Target: YXWGXW repeat-containing protein, from Bacteria

Target sequence: MKKLLFGTVFWVLLSFLPGMIQAQVNISIGFPLPPPIVFAAPPAVIALPGTYAYAVPDVNVDIFFSDGWWWRPWQGRWYRSNHYDHGWSYYDRVPTFYRNVDPGWRRFYKGSNWHGKRWSYERIPVKRLHRNWQTWHNDRHWEKRGSWGVENYRPRLYREQPVYKEPRRYQQKPAVEHRQKKINQQKSHSPSKRKYEREDRRY

Starting minibinder sequence: QQLSDEERRFLELALEMVYSMLDQVLAAWRELNERRQQRKREGQYGGDGKYTKEMERLDEAFDALERMKFRIKALLAAAQ

In silico complex, binder last:
Amino acid sequence: MKKLLFGTVFWVLLSFLPGMIQAQVNISIGFPLPPPIVFAAPPAVIALPGTYAYAVPDVNVDIFFSDGWWWRPWQGRWYRSNHYDHGWSYYDRVPTFYRNVDPGWRRFYKGSNWHGKRWSYERIPVKRLHRNWQTWHNDRHWEKRGSWGVENYRPRLYREQPVYKEPRRYQQKPAVEHRQKKINQQKSHSPSKRKYEREDRRY
Amino acid sequence: QQLSDEERRFLELALEMVYSMLDQVLAAWRELNERRQQRKREGQYGGDGKYTKEMERLDEAFDALERMKFRIKALLAAAQ
């Protein structure tokens, strides 16, 4: 068994020799990275009603897919990766897609309902997601195919109250909060000094 | 199942390489799919819909690399 595994792995690696030396380690400088998530098998996702974002429902941590990236909020920061289980890189703001994600989605999943309507969600294997997510968005797939599986789906009601009655769970902590405060006291050239005048992305 | 230090290091390196190959396969698949979508926008003819033979080969490589990823991770976990 060990010899067969080594032989198979070695042959595959030889097929990619030009790319091997250029492999990159994803390191988020100055921030702890989320630990890799252990999956026993490739997970499934569900499409979140009213969006073209997807969530991994069967793990206790929130992992989303949107716009070709896997997204993970962790310890007050956002991270993204090409992979659902590793390679997390720091992202310096709340991702745009999250604005449209209902913070109660996990509760609705567990209850098989969406805001009191029966929800017959589709479990989508990751491979099928990777093949189709772009086409599904372009073709408005989920609206046309039973409105995400929600009986009597009401887009207007959803858009009027996209954050039902729950506050959003995830904010973005300042990237260099401690170091930035020191720099701002010594030098007044830091752009971060003026950011509190914008939307409240920091709380 | 026990692993020597050399065997563990080899598997860890191999896992990193599998991740890199998965990145490359996904990037290649996305590029081909974008070309296919562009052809559709320009009045494409005679396509087999969603895939070329190259995209099918990339799907097979993805499946093989995913299986190898899980196998390597299982061997590393069993040796803890």

Every structure and outcome here is a computed view of the interface, and none is a laboratory measurement.

## Design 1: E66D

E66D ranks worse than the starting design. In the parent, E66 on the binder's second helix hydrogen bonds to target Y84. With aspartate there, the prediction cannot place the binder reliably, so there are no new contacts to compare. The charge is the same but the side chain is one carbon shorter, which suggests that reaching Y84 takes the length of glutamate. The starting design remains the parent.

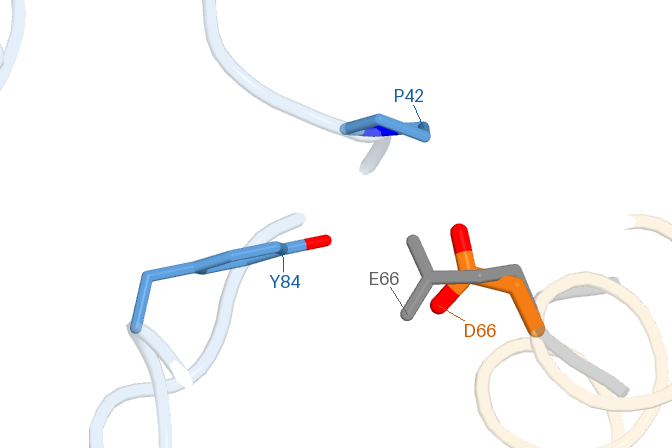
E66D near target P42 and Y84, with the old side chain in gray, the new one in orange and target residues in blue. Dashes in these pictures mark polar contacts in a single prediction; the text follows the consensus of the predictions, so the two can differ.

## Design 2: R30G+Q37R

The predicted effect of R30G+Q37R is positive. Both mutations lie on the binder's first helix. R30 hydrogen bonds to the backbone of target G68, whereas G30 only grazes target Q134. Q37 gives up a hydrogen bond to target T135, and the longer R37 lies against target N138.

The binder also moves on the target. Removing the bulky side chain at 30 may let it settle differently, or the reach of R37 may help, but the two cannot be separated. Both carry forward in the new parent.

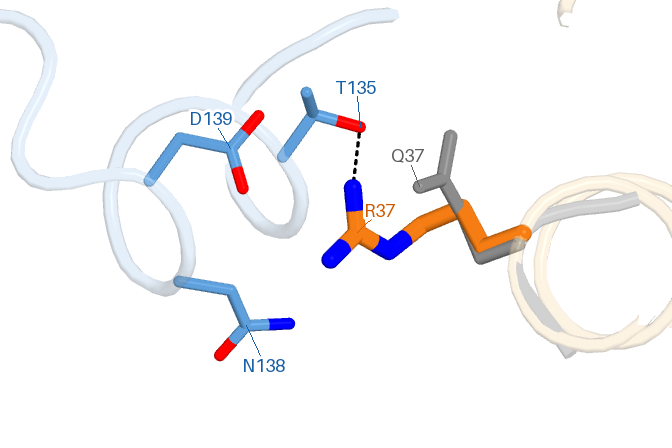
Q37R with target T135, N138 and D139, the old binder overlaid on the new pose.

## Design 3: D5P

D5P comes out ahead in the prediction. Position 5, near the start of the binder's first helix, has no lasting contact with the target as either aspartate or proline, although the binder's placement changes. The contacts do not explain the gain. Proline often suits the first turn of a helix, so an indirect effect on the backbone is possible. P5 joins the parent.

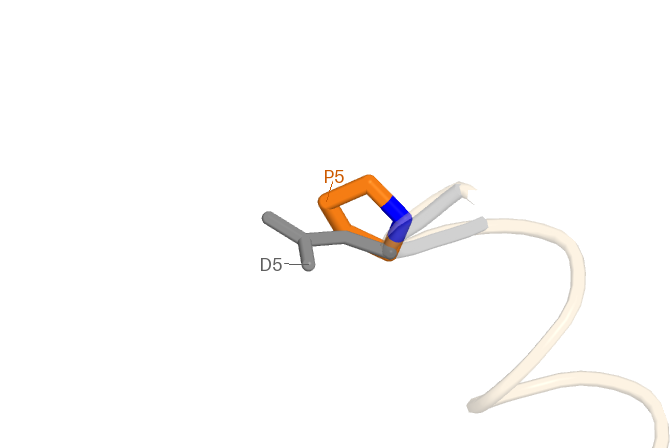
D5P, the old binder overlaid on the new pose, with no target residue near enough to draw.

## Design 4: N33L

N33L is computed to be unfavorable. N33, on the binder's first helix, hydrogen bonds to the backbone of target R131. Leucine is similar in size but cannot make that bond, and it only brushes R131. The binder is displaced, and its W29 also loses contact with R131. The amide probably helps hold this stretch of helix against the target, so the parent keeps N33.

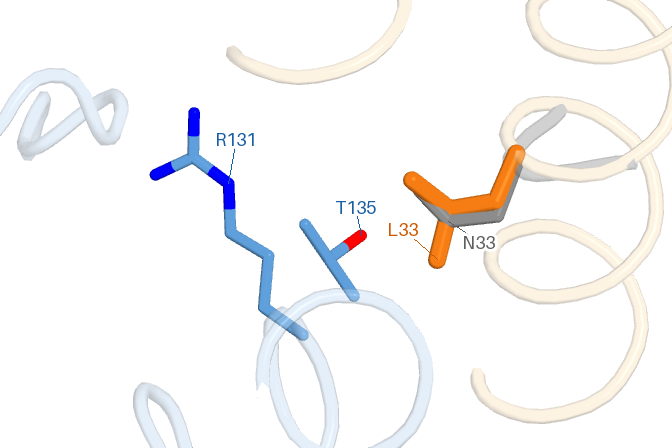
N33L with target R131 and T135, the old binder overlaid on the new pose.

## Design 5: D23R+R37K

With D23R+R37K, the design ranks far worse. In the parent's first helix, D23 hydrogen bonds to target H83 and R37 rests against target N138. The variant has no dependable predicted arrangement on the target.

D23R reverses a charge and puts a long side chain where a short one meets the histidine, while R37K keeps its charge. That makes D23R the likelier cause, though neither is tested alone. Both are dropped.

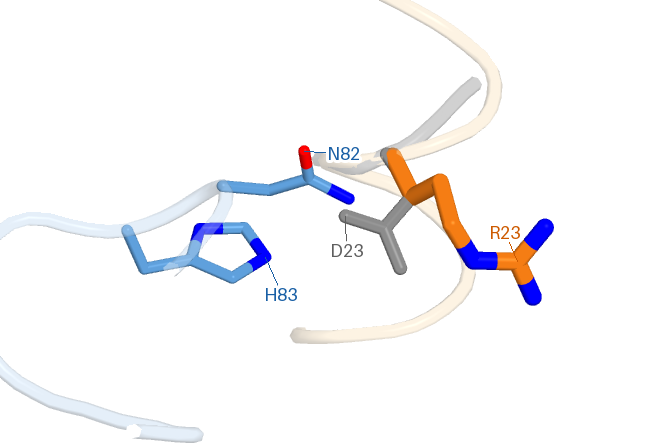
D23R with target N82 and H83, the variant overlaid on the earlier design's pose.

## Design 6: W29Y

W29Y ranks better than the parent. On the binder's first helix, W29 lies against target K127, H130 and R131. The smaller Y29 keeps H130 and R131 but leaves K127. The binder repositions, and its N33 gains a hydrogen bond to target T135.

Tyrosine still offers an aromatic face to the histidine and arginine, and its smaller ring may let the helix sit more comfortably. Y29 carries forward.

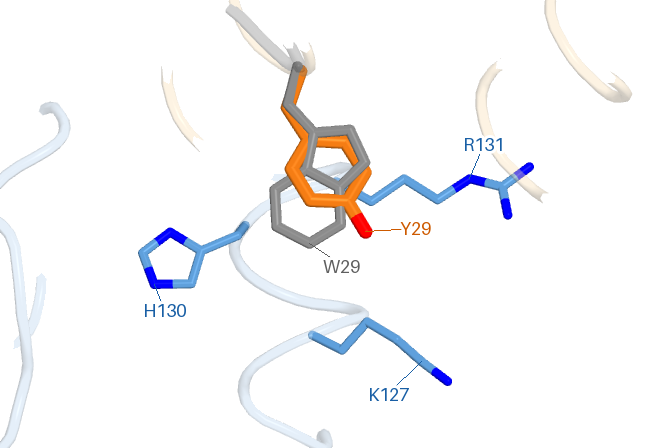
W29Y with target K127, H130 and R131, the old binder overlaid on the new pose.

## Design 7: F62Y+F70L

F62Y+F70L comes out behind in the prediction. Both positions are on the binder's second helix. F62 contacts target V126, K127 and H130, and the more polar Y62 loses V126. F70 covers target F39, A40, A41 and P42, and the smaller L70 loses A40.

As the binder adjusts, its M17 meets target L14 and its K73 hydrogen bonds to the backbone of target D85, while its N33 loses the bond to target T135. Poorer coverage of nonpolar surface is a plausible cause, but it cannot be assigned to one mutation. Both phenylalanines stay.

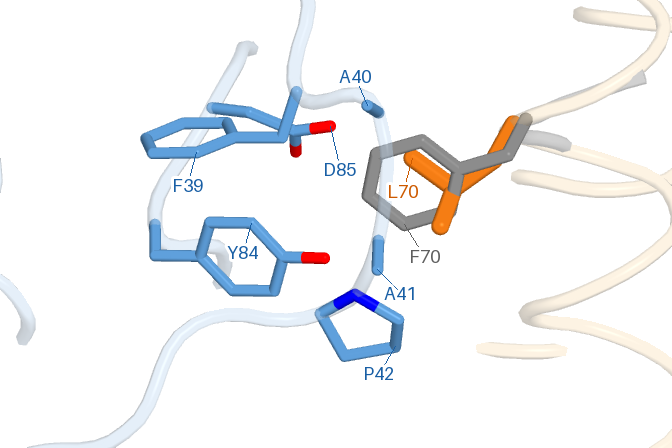
F70L with target F39, A40, A41, P42, Y84 and D85, the old binder overlaid on the new pose.

## Design 8: D23T+L26Q

D23T+L26Q is computed to be favorable. On the binder's first helix, T23 keeps the hydrogen bond that D23 makes to target H83, so that bond needs no negative charge. L26 simply leans on target H130. Q26 keeps this contact and adds hydrogen bonds to H130 and to the backbone of target N82.

Binder Y19 now lies against target H83, bonds to it through its own backbone, and also hydrogen bonds to target D85. In exchange, binder N33 loses its bond to target T135, and binder E66 fits less closely against target Y84. This polar patch seems to reward neutral hydrogen-bonding side chains, although the credit belongs to the pair. Both enter the parent.

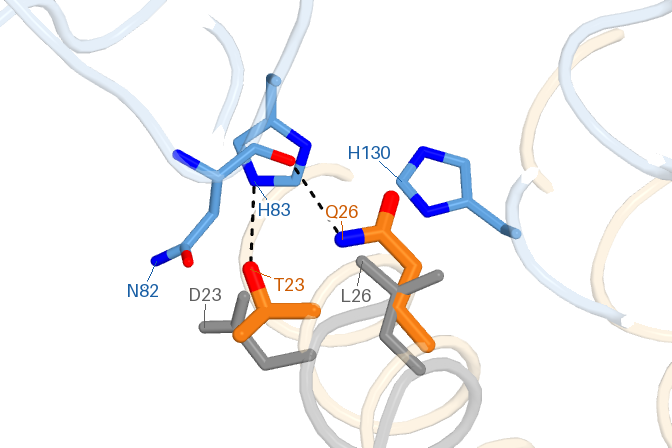
L26Q and D23T with target N82, H83 and H130.

## Design 9: R39D

R39D ranks about level with the parent. Neither residue at this position on the binder's first helix engages the target consistently, which probably explains why even a charge reversal makes little difference. The parent keeps R39.

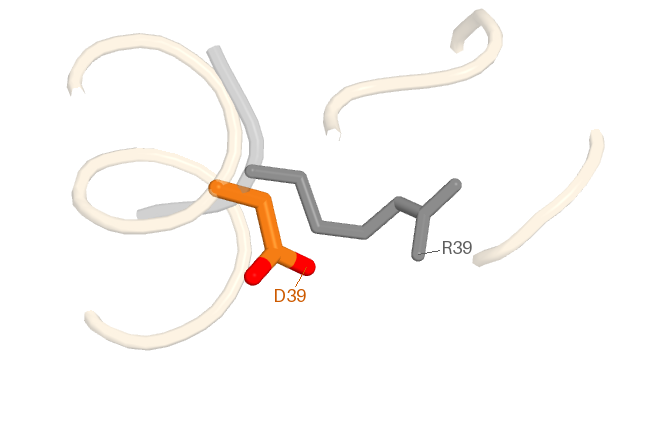
R39D, with no target residue near enough to draw.

## Design 10: R36K

The predicted effect of R36K is neutral. R36, on the binder's first helix, just skims target T135, and K36 has no persistent contact. The charge is preserved, and so marginal a contact seems to contribute little. R36 stays.

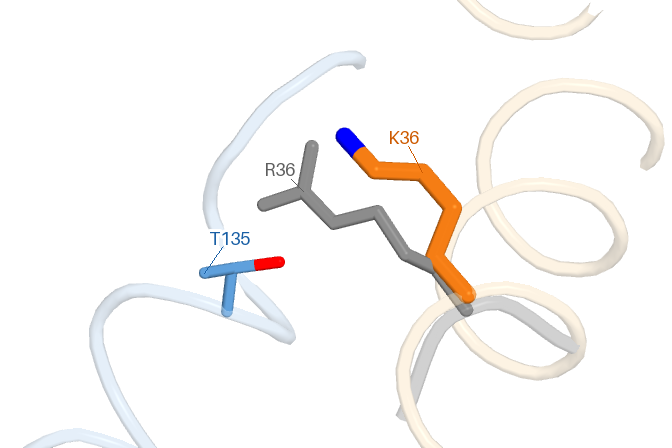
R36K with target T135.

## Design 11: G49A

G49A leaves the ranking essentially unchanged. Position 49, on the binder's second helix, forms no regular contact with the target before or after. Alanine generally favors a helix more than glycine does, but no benefit shows here, and the mutation is not kept.

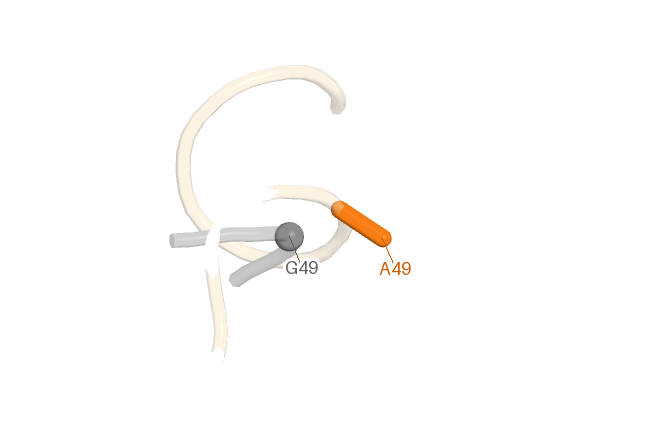
G49A, with no target residue near enough to draw.

## Design 12: Q2K

Q2K comes out about even in the prediction. The residue sits in the loop at the binder's N-terminus, and neither glutamine nor lysine holds a contact with the target. The added charge appears to matter little there, and the parent is unchanged.

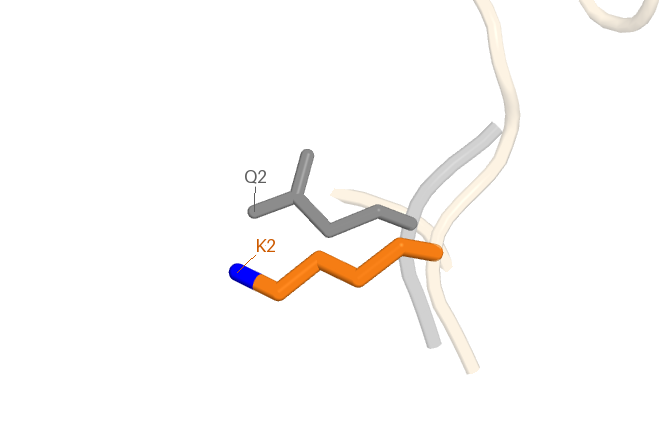
Q2K, the old binder overlaid on the new pose, with no target residue near enough to draw.

## Design 13: M55I+D63S

For M55I+D63S, the predicted effect is negative. On the binder's second helix, M55 and I55 both contact target R131. D63 lies against target K127 and forms a salt bridge with it, whereas S63 offers only a hydrogen bond. The binder moves, and its E66 comes up against target P42.

Losing the charge pair is the most evident cost, but the branched isoleucine, less suited to a helix than methionine, may contribute. Neither mutation is kept.

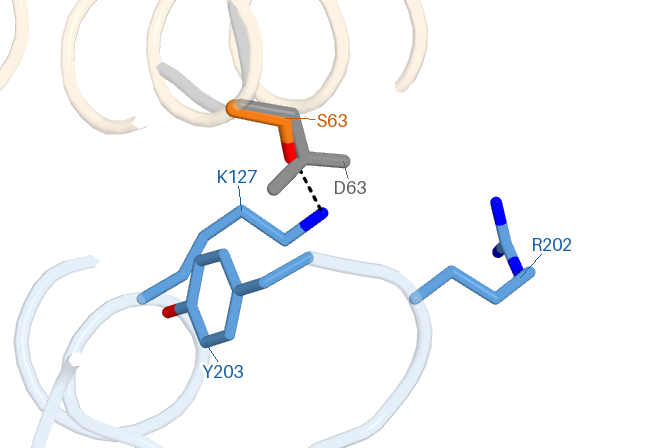
D63S with target K127, R202 and Y203, the old binder overlaid on the new pose.

## Design 14: D59K

D59K falls far behind the parent in the prediction. D59, on the binder's second helix, sits against target K127 and R131 and forms a salt bridge with R131. With lysine there, the binder's position on the target becomes uncertain. The likely reason is that the mutation removes the salt bridge and places a positive charge beside two others. D59 stays.

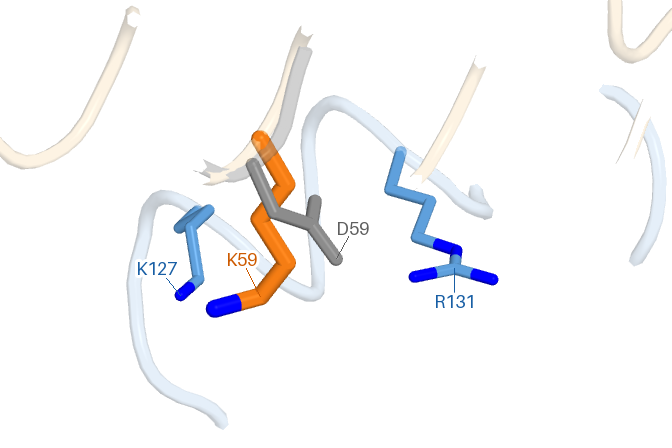
D59K with target K127 and R131, the variant overlaid on the earlier design's pose.

## Design 15: L22R+R36M

L22R+R36M ranks worse. On the binder's first helix, L22 makes only glancing contact with target H83, while R22 lies more fully against it. M36 loses the faint contact of R36 with target T135. Elsewhere, binder F62 gains contact with target V126, and binder E66 with target P42.

These added contacts do not explain the decline. R36K loses the same T135 contact without cost, which points tentatively to L22R, but methionine at 36 is not tested alone. Both mutations are dropped.

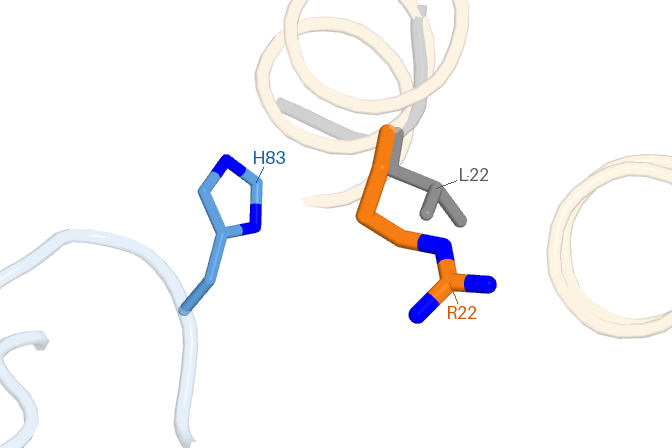
L22R with target H83, the old binder overlaid on the new pose.

## Final design

The best overall is design 8, which carries D5P+D23T+L26Q+W29Y+R30G+Q37R. It ranks far better than the starting design, and its interface is predicted with confidence.

Final sequence: QQLSPEERRFLELALEMVYSMLTQVQAAYGELNERRRQRKREGQYGGDGKYTKEMERLDEAFDALERMKFRIKALLAAAQ

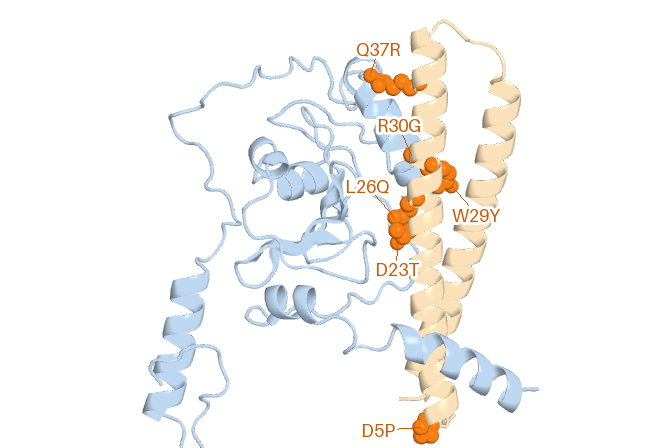
The final complex, with the target in pale blue, the binder in pale orange and the side chains that differ from the start as orange spheres.

## What this target wants

At the target helix bearing K127, H130 and R131, the predictions favor acidic partners and aromatic rings. Binder D59 pairs with target R131, and binder D63 with target K127. Binder Y29 and F62 lie against the same helix, with tyrosine preferred to tryptophan at 29. Farther along, binder N33 bonds to the target backbone at R131, and binder R37, introduced together with G30, reaches target N138.

At the target loop from N82 to H86, the predictions favor polar side chains of suitable length. Binder T23 bonds to target H83, and binder Q26 links the loop to target H130. Binder E16 and Y19 engage the loop's H86 end, while binder E66, K69 and K73 meet target Y84 and D85. Nonpolar contact comes from binder F70 over target F39 to P42, and from binder F10 against target F6.

The clearest things to avoid in the binder are a positive charge at 59, a shorter acid at 66 and leucine in place of the amide at 33. Arginine at 22 or 23, serine at 63 and replacement of the phenylalanines at 62 and 70 are also suspect, though each is seen only alongside another mutation. The single mutations at 2, 36, 39 and 49 make little predicted difference, while the gain from proline at 5 shows that a position outside the interface can still matter.